The target is the head-tail adaptor protein.

Target sequence: MSDKPLNPGDLNCRVILREVKSGRGPLGEVLPAAPVVMGKAWAKIEPISNRKIRSADQQQIVETCLFTLYPRRDISIDWQIVTTAGVFTVRVVDRVSHADRILITGEADIRHDRTEP

Starting antibody Fv, with the heavy chain (HC) and light chain (LC) each numbered sequentially: VH: EVQLLESGGGLVQPGGSLRLSCAASGFTFSNYDMSWVRQAPGKGLEWVSSIWAIEGLKYYADSVKGRFTISRDNSKNTLYLQMNSLRAEDTAVYYCARGPAPIMTPNDNDIVWGQGTTVTVSS VL: QAVLTQPASLSASPGASASLTCTLRSGISVGRYEIYWYQQKPGSPPQYLLRYASDKYKQQGSGVPSRFSGSKDASANAGILLISGLQSEDEADYYCMIELGTDDVFGGGTKLTVL

Modelled complex:
């Protein structure tokens, strides 16, 4: 992993941040609520991996990206980061590795139309 | 050269309607967030509405919600503001503004303003 | 209370520096926001000057002289536009802006007079 300082302008991609809260059903069960748009942010986006997952003879490609943002304390696991390439669910929020940024690991199902026509 | 040119302003009575247009050129229009910002005579800047490039999400200032509708036609490189139920307090110069690109570069990430179009709402 | 507060006017001498403040409402921390700055001369549309989140996350507008710079004063909860080496053409109205949630919010503007 590089220890290089973050260059000016490295946070060069616009993303939309959406909060997804757990809701409760009539029986008290935990259900996801509809996402709520929280705003825009600048981010650095770096692909980490693509892996294929099979379920019931279907194939999914799961893309994992690392998102670098300004320090902030509101983003939580299960929030969504909306990009031009797709919607990523927040899986890890790392606020401790760097004082001047936060690192977020997000996953997306990108099976839809990632291939150019 | 990036250019934004507003049109459609004019004199209208209270309760009337106008449609503003902003013709864009010199950049990939569909990639940019676009906004309307107005300025009443002798007053400061007031954000009116934005349409975001990602998902085409539309947002409005409370003062115009329910009366104004922002839209864009990417095939014509044109931003619109449909203004209904106009009030005297809507009297202003209306500016079209281009937000930053999805990927920042020095010249492609400038915020760009149009020249403005004047809307006057009076009896 | 206003989300962004700017002093209505400020005067400074040619060759001096002017420090224009943009104070965020209590409960909205300046550290979380990019501060956008615009200049507007009489009879003209606004012009983009710069945006500033930190010394590492900032962008100068094309053709904007380096004597214009941004900073933040965390103790005052304020963004700052510094104009050094003031020239007569710097006499203008100056607006700050932030992206607050889904809305853009402008300050009331500061009229800078160069005497």
């Amino acid at each position: 992993m590089s220890d290089k300082p973050l260059n000016p302008g490295d946070l060069n991609c616009r993303v939309i941040l959406r909060e997804v809260k757990s809701g409760r059903g009539p029986l008290g069960e935990v259900l996801p609520a509809a996402p709520v748009v929280m705003g825009k942010a600048w981010a650095k986006i770096e692909p980490i991996s693509n892996r294929k997952i099979r379920s019931a003879d279907q194939q999914q490609i799961v893309e994992t990206c690392l998102f670098t943002l300004y320090p902030r304390r509101d983003i939580s696991i299960d929030w969504q980061i909306v990009t031009t390439a797709g919607v990523f669910t927040v899986r890890v929020v790392d606020r401790v590795s760097h004082a001047d940024r936060i690192l977020i690991t997000g996953e997306a199902d990108i099976r839809h139309d990632r291939t150019e026509p | 050269e990036v250019q934004l040119l507003e049109s459609g302003g004019g004199l209208v009575q209270p309760g009337g309607s106008l449609r503003l247009s902003c013709a864009a050129s010199g950049f990939t229009f569909s990639n940019y967030d676009m906004s309307w910002v107005r300025q009443a005579p002798g007053k400061g800047l007031e954000w009116v509405s934005s349409i975001w490039a990602i998902e085409g999400l539309k947002y409005y200032a409370d003062s115009v919600k329910g009366r104004f509708t922002i839209s864009r036609d990417n095939s014509k490189n044109t931003l619109y503001l449909q203004m209904n139920s106009l009030r005297a307090e809507d009297t202003a110069v209306y500016y079209c503004a281009r937000g930053p690109a999805p990927i920042m570069t020095p010249n492609d990430n400038d915020i760009v303003w149009g020249q403005g179009t004047t809307v006057t709402v009076s009896s | 209370q206003a989300v962004l507060t700017q002093p209505a006017s400020l005067s400074a001498s040619p060759g001096a520096s002017a420090s224009l403040t943009c104070t965020l409402r209590s409960g909205i921390s300046v550290g979380r926001y990019e501060i956008y700055w615009y200049q507007q001369k009489p009879g003209s549309p606004p012009q983009y000057l710069l945006r500033y989140a930190s010394d590492k996350y900032k962008q100068q507008g094309s053709g904007v002289p380096s004597r214009f710079s941004g900073s933040k004063d965390a103790s005052a909860n304020a963004g700052i536009l510094l104009i050094s080496g003031l020239q007569s053409e710097d006499e203008a109205d100056y607006y700050c802006m932030i992206e607050l949630g889904t809305d853009d919010v402008f300050g009331g503007g500061t009229k800078l007079t160069v005497l």

All structures and outcomes described here are predictions, and none rests on a measurement.

## Design 1: HC Asp33

Mutating HC aspartate 33 to alanine is predicted to be very harmful. In the starting design, which serves as the first baseline, this CDR-H1 aspartate forms a salt bridge with target Lys40. Alanine has no charge to offer the lysine, and the variant cannot be placed reliably on the target, suggesting that the salt bridge helps anchor the complex.

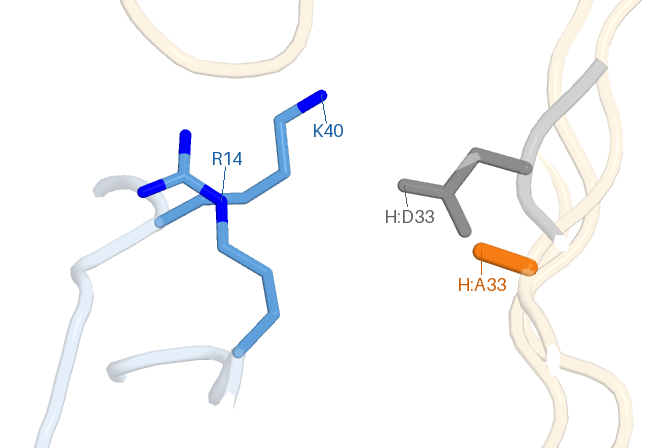
HC aspartate 33 to alanine, with the old side chain in gray, the new one in orange, and target Arg14 and Lys40 in blue. Each close-up shows one of several predicted models, with close polar atoms joined by dashes; the discussion ignores those that don't recur across predictions.

## Design 2: LC Glu34

Changing LC glutamate 34 to isoleucine gives a poorer predicted binder. The glutamate, in CDR-L1, hydrogen bonds to target Trp42, whereas isoleucine only grazes it. HC Ile54 also loses its contact with target Thr84. A hydrocarbon side chain cannot accept a hydrogen bond from the indole, and here it seems to supply too little packing to compensate.

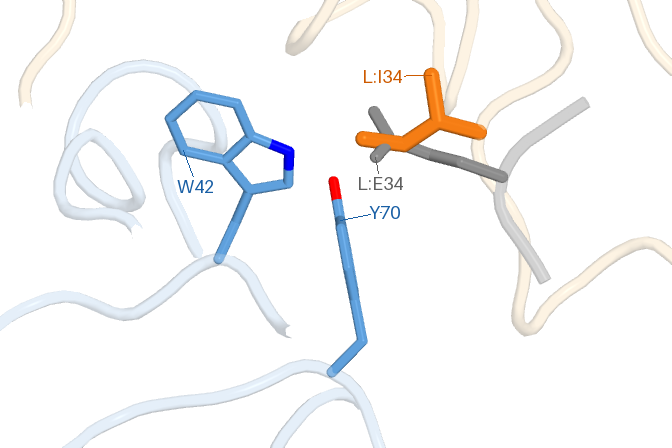
LC glutamate 34 to isoleucine, beside target Trp42 and Tyr70.

## Design 3: HC Met104 and LC Ala53

Together, HC methionine 104 to leucine and LC alanine 53 to phenylalanine are expected to help. In CDR-H3, leucine keeps methionine's packing against target Asn12 and Trp42, although the backbone hydrogen bond to Asn12 is absent from this model. In CDR-L2, alanine touches only target Tyr70, while phenylalanine also reaches Pro71. Nearby, LC Glu34 gains a hydrogen bond to target Tyr70, and LC Lys56 settles against target Asp100.

An aromatic ring is a plausible match for a tyrosine and proline surface, but neither mutation can be credited alone. Both enter the baseline.

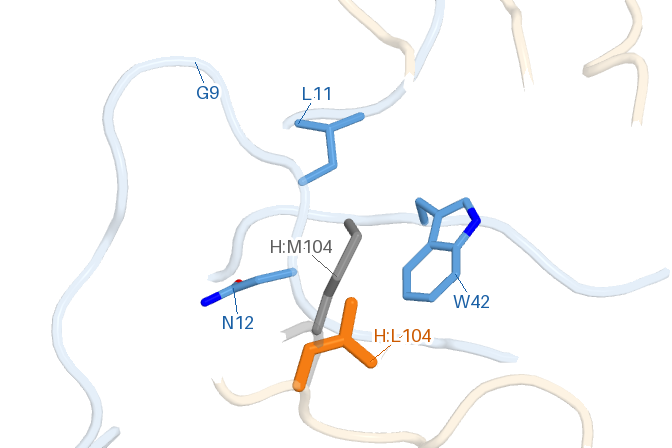
HC methionine 104 to leucine, with target Gly9, Leu11, Asn12 and Trp42.

## Design 4: HC Asp33 and HC Thr105

Combining HC aspartate 33 to tyrosine with HC threonine 105 to serine yields a much poorer predicted binder. No dependable binding arrangement emerges. Tyrosine removes the charge that pairs with target Lys40, while the threonine, in CDR-H3, has no consistent target contact to lose. Design 1 makes position 33 the likelier cause, though serine may contribute.

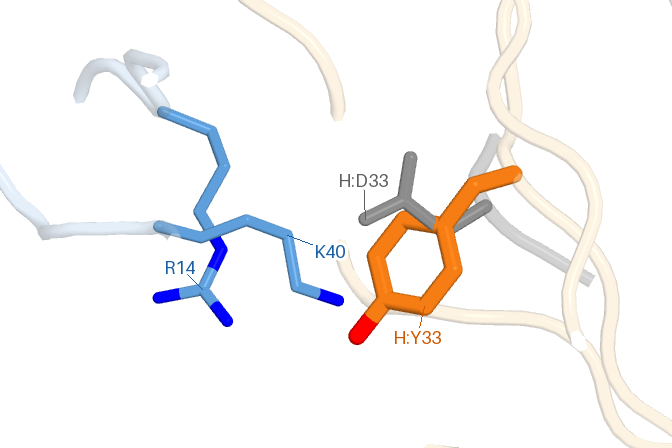
HC aspartate 33 to tyrosine, with the variant superposed on the baseline pose near target Arg14 and Lys40.

## Design 5: HC Trp52 and LC Gly101

HC tryptophan 52 to glutamine, paired with LC glycine 101 to lysine, is expected to hurt severely. In the baseline, the CDR-H2 tryptophan lies across target Ile16, Val37, Gly39 and Lys40, and the CDR-L3 glycine brushes target Met38 and Gly39. The variant's position on the target is uncertain. Glutamine may fail to replace the broad indole surface, or lysine may crowd a site close to positive charge; the two effects cannot be separated.

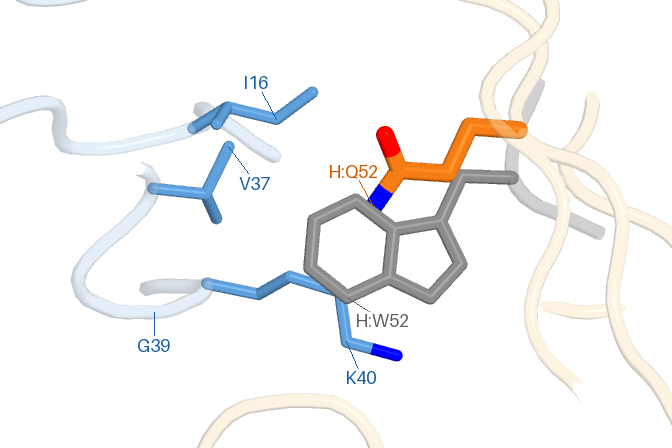
HC tryptophan 52 to glutamine, with target Ile16, Val37, Gly39 and Lys40.

## Design 6: HC Asp33

On its own, HC aspartate 33 to phenylalanine is predicted to be highly harmful. The salt bridge to target Lys40 is no longer possible, and again no reliable complex is obtained. Small and aromatic replacements fare similarly, which points to the missing carboxylate more than to side-chain size.

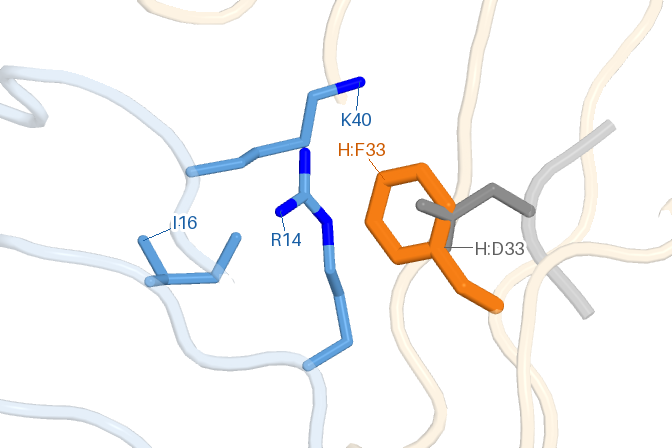
HC aspartate 33 to phenylalanine, near target Arg14, Ile16 and Lys40.

## Design 7: HC Ala101 and LC Glu99

The design carrying HC alanine 101 to arginine and LC glutamate 99 to glutamine is a far poorer predicted binder. The CDR-H3 alanine makes only glancing contact with target Arg14 and Trp42, while the CDR-L3 glutamate forms salt bridges with target Arg14 and Lys40. After mutation, the binding mode is unresolved. Both changes make the binder more positive opposite a basic patch, a likely mismatch for which either could be responsible.

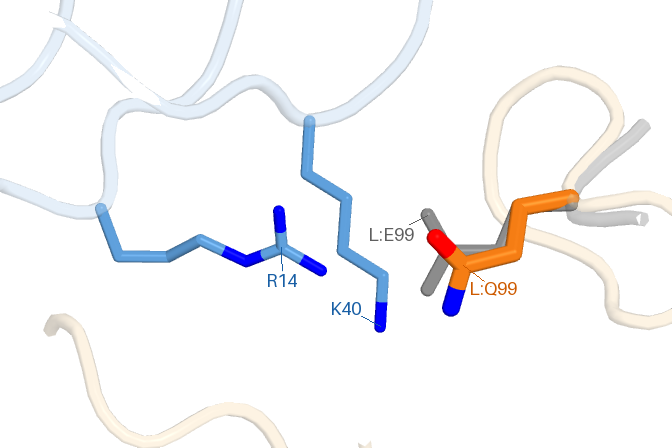
LC glutamate 99 to glutamine, with target Arg14 and Lys40.

## Design 8: HC Pro102

Mutation of HC proline 102 to tyrosine is predicted to be harmless, with no clear benefit. In the baseline, this CDR-H3 proline lightly touches target Asn12, Cys13 and Arg14. Tyrosine rests against Arg14 and makes a backbone hydrogen bond with it. Proline makes that same bond in the starting design, so it probably depends little on the side chain. The baseline keeps proline.

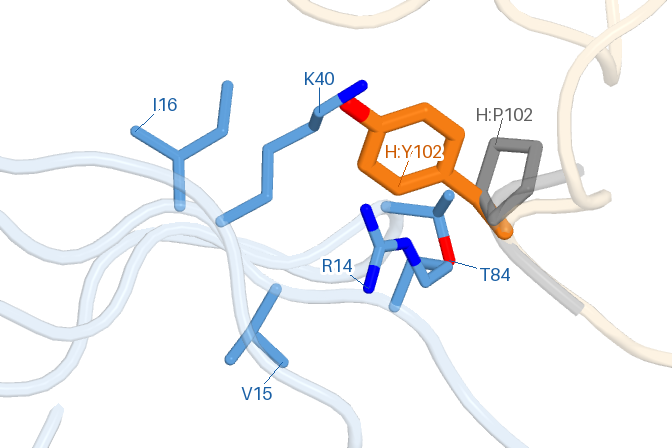
HC proline 102 to tyrosine, among target residues including Arg14, Ile16 and Thr84.

## Design 9: HC Ile54 and LC Phe53

Introducing HC isoleucine 54 to phenylalanine alongside LC phenylalanine 53 to leucine is expected to hurt greatly. In CDR-H2, the new ring keeps contact with target Ile16 and exchanges Thr83 for Val82. The LC leucine retains target Tyr70 but loses Pro71, and HC Ile103 gains contact with target Thr84. Reduced coverage of Pro71 or an awkward fit for the new ring may matter, but these modest shifts do not readily explain so large a decline.

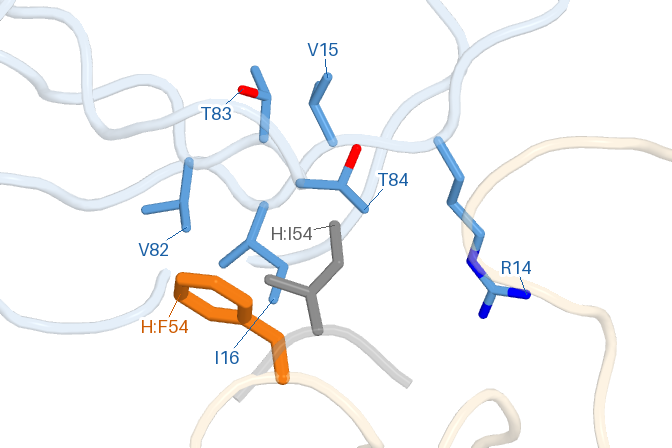
HC isoleucine 54 to phenylalanine, with target residues including Ile16, Val82, Thr83 and Thr84.

## Design 10: LC Arg32

Changing LC arginine 32 to glutamate produces a better predicted binder. The CDR-L1 arginine has no persistent target contact in the baseline, whereas glutamate just reaches target Arg73. Elsewhere, LC Tyr57 gains packing against target Arg101 but loses a hydrogen bond to the Asp100 backbone, and HC Ile54 loses contact with target Thr83. With so little direct contact, the gain may come from placing a negative charge in place of a positive one near a target arginine. The mutation is carried forward.

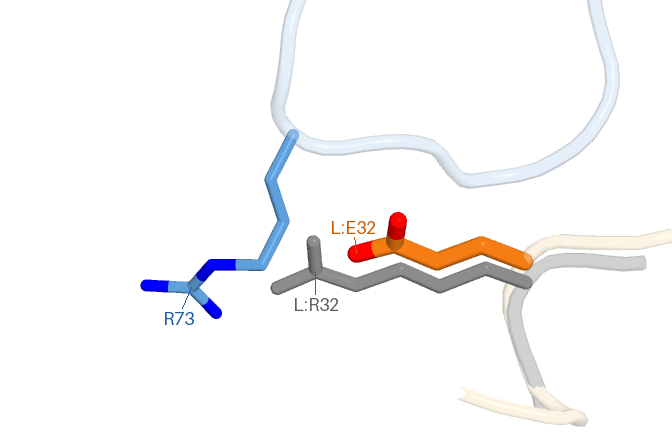
LC arginine 32 to glutamate, beside target Arg73.

## Design 11: HC Pro100

HC proline 100 to alanine is expected neither to help nor to hurt. Both residues contact target Trp42 from CDR-H3, and alanine also meets Arg14. Meanwhile, contacts lapse between HC Ile54 and target Thr84 and between LC Tyr57 and target Arg101. The rigid proline ring appears dispensable, but alanine brings no advantage and is not adopted.

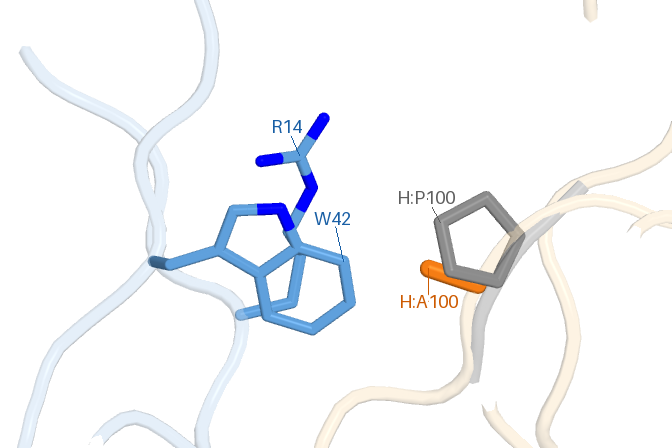
HC proline 100 to alanine, with target Arg14 and Trp42.

## Design 12: LC Tyr57

Mutating LC tyrosine 57 to arginine is predicted to be harmful. The CDR-L2 tyrosine lies against target Leu11, Tyr70 and Arg101, and arginine trades this packing for a hydrogen bond to the Leu11 backbone. LC Glu34 also loses its hydrogen bonds to target Trp42 and Tyr70, along with its packing against the latter. Target Arg14 gains a salt bridge with HC Asp33 and contact with HC Pro100, but these apparently cannot offset the disruption around Tyr70.

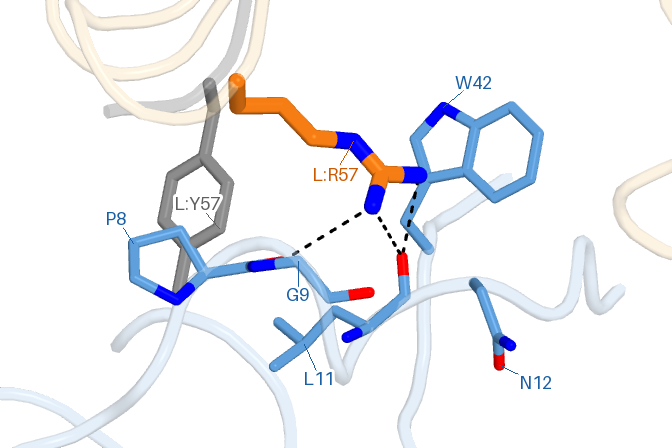
LC tyrosine 57 to arginine, with the baseline binder superposed on the new pose near target Pro8, Gly9, Leu11, Asn12 and Trp42.

## Design 13: LC Phe53 and LC Tyr57

With LC phenylalanine 53 to tyrosine and LC tyrosine 57 to asparagine, the design is a poorer predicted binder. Both new residues touch target Tyr70, but position 53 gives up target Pro71, and position 57 gives up Leu11 and Arg101. LC Glu34 loses its hold on target Tyr70, as does LC Arg51 on target Trp42, while HC Glu55 gains contact with target Val82. Thinner LC packing is a reasonable explanation, although each mutation's share is unknown.

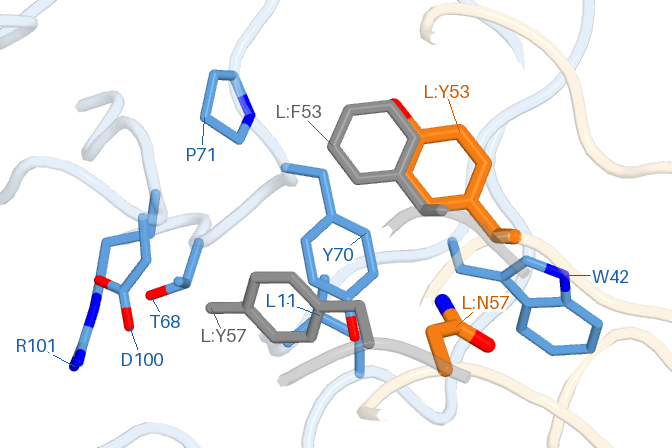
LC tyrosine 57 to asparagine and phenylalanine 53 to tyrosine, with target residues including Leu11, Tyr70, Pro71 and Arg101.

## Design 14: HC Asn109

The mutation of HC asparagine 109 to tyrosine is predicted to be harmless. This CDR-H3 asparagine has no stable partner on the target, and even the larger tyrosine only skims target Gly9. LC Tyr57 loses contact with target Arg101. Position 109 seems too peripheral for the added ring to matter, and the baseline is unchanged.

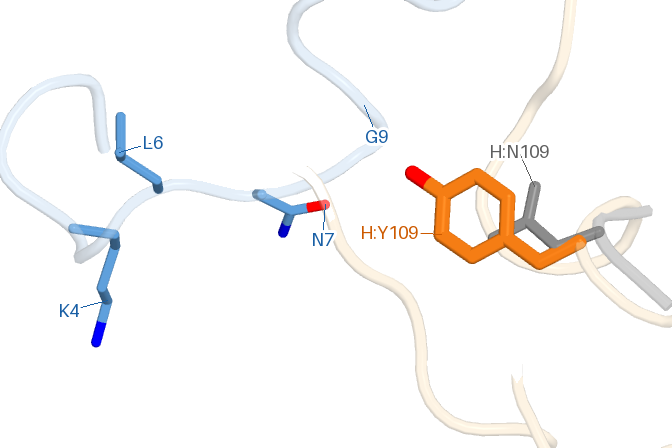
HC asparagine 109 to tyrosine, near target Lys4, Leu6, Asn7 and Gly9.

## Design 15: LC Thr102

Changing LC threonine 102 to tryptophan is expected to hurt substantially. The CDR-L3 threonine sits against target Val37, whereas tryptophan contacts Met38 instead. New contacts link HC Leu57 to target Val37 and LC Tyr57 to target Gly9, and LC Tyr36 hydrogen bonds to target Trp42. HC Ile54 loses target Thr84. These contacts alone do not explain the result, though their wide spread suggests that the bulky indole shifts the overall fit.

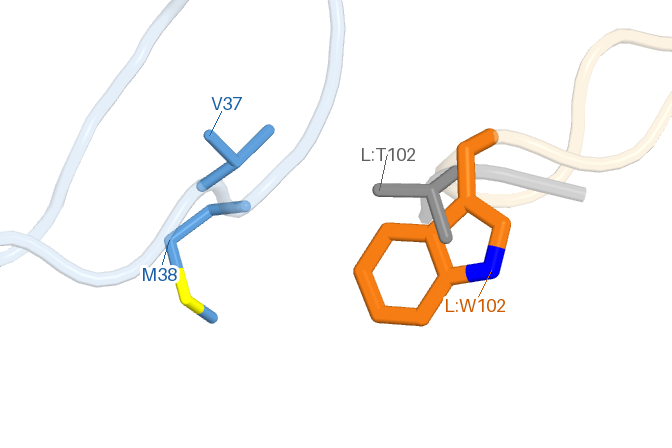
LC threonine 102 to tryptophan, beside target Val37 and Met38.

## Design 16: HC Pro102

HC proline 102 to valine gives neither a better nor a poorer predicted binder. Valine preserves the backbone hydrogen bond to target Arg14 but lacks proline's current contact with Thr84. HC Glu55 gains target Val82, and LC Tyr57 loses target Arg101. As with tyrosine, the main chain seems to supply the relevant interaction. Proline stays in the baseline.

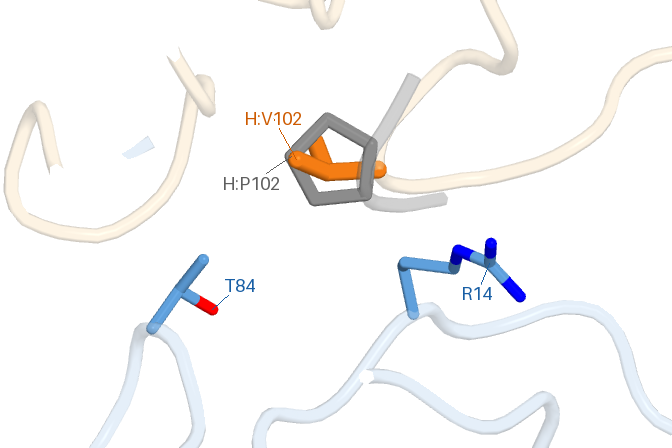
HC proline 102 to valine, with target Arg14 and Thr84.

## Design 17: HC Pro100

Mutating HC proline 100 to phenylalanine is predicted to be helpful. Like proline, phenylalanine rests against target Trp42, and the only other change is that LC Tyr57 loses contact with target Arg101. No new partner accounts for the gain. Since alanine is neutral here, favorable packing between aromatic rings is a likelier reason than removal of proline itself. The mutation joins the baseline.

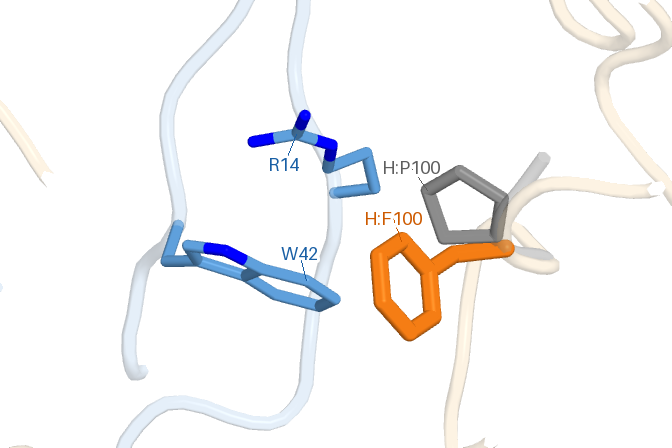
HC proline 100 to phenylalanine, with target Arg14 and Trp42.

## The resulting design and the target's preferences

Design 17 is the best of the series and a far better predicted binder than the start. It carries HC proline 100 to phenylalanine, HC methionine 104 to leucine, LC arginine 32 to glutamate and LC alanine 53 to phenylalanine.

Final sequence: VH: EVQLLESGGGLVQPGGSLRLSCAASGFTFSNYDMSWVRQAPGKGLEWVSSIWAIEGLKYYADSVKGRFTISRDNSKNTLYLQMNSLRAEDTAVYYCARGFAPILTPNDNDIVWGQGTTVTVSS VL: QAVLTQPASLSASPGASASLTCTLRSGISVGEYEIYWYQQKPGSPPQYLLRYFSDKYKQQGSGVPSRFSGSKDASANAGILLISGLQSEDEADYYCMIELGTDDVFGGGTKLTVL

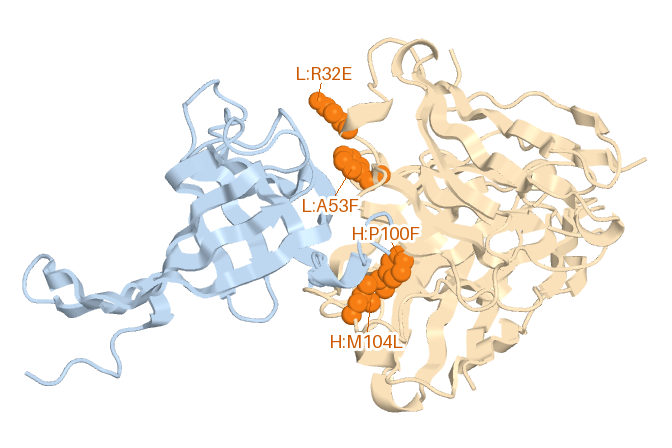
The final complex, with the target in pale blue, the binder in pale orange and side chains that differ from the start as orange spheres.

The predictions favor acidic side chains opposite the target's basic residues. In the confidently modelled final interface, HC Asp33 pairs with target Lys40, LC Glu99 with target Arg14 and Lys40, and LC Glu32 now forms a salt bridge with target Arg73. HC Glu55 also pairs with target Arg18, although its importance is untested.

Aromatic packing is favored alongside these charges: HC Trp52 over target Ile16 and Val37, HC Phe100 against target Trp42, and LC Phe53 and Tyr57 around target Tyr70. Support for HC Trp52 and LC Phe53, as for HC Leu104 beside target Trp42, comes only from paired mutations. LC position 34 appears to need a hydrogen-bond acceptor such as glutamate for target Trp42 and Tyr70, whereas HC positions 102 and 109 tolerate the replacements tried.

The predictions argue against removing the acid at HC position 33, making the binder more positive opposite target Arg14 and Lys40, exchanging the ring of LC Tyr57 for a nonaromatic polar side chain, or placing a residue as bulky as tryptophan at LC position 102.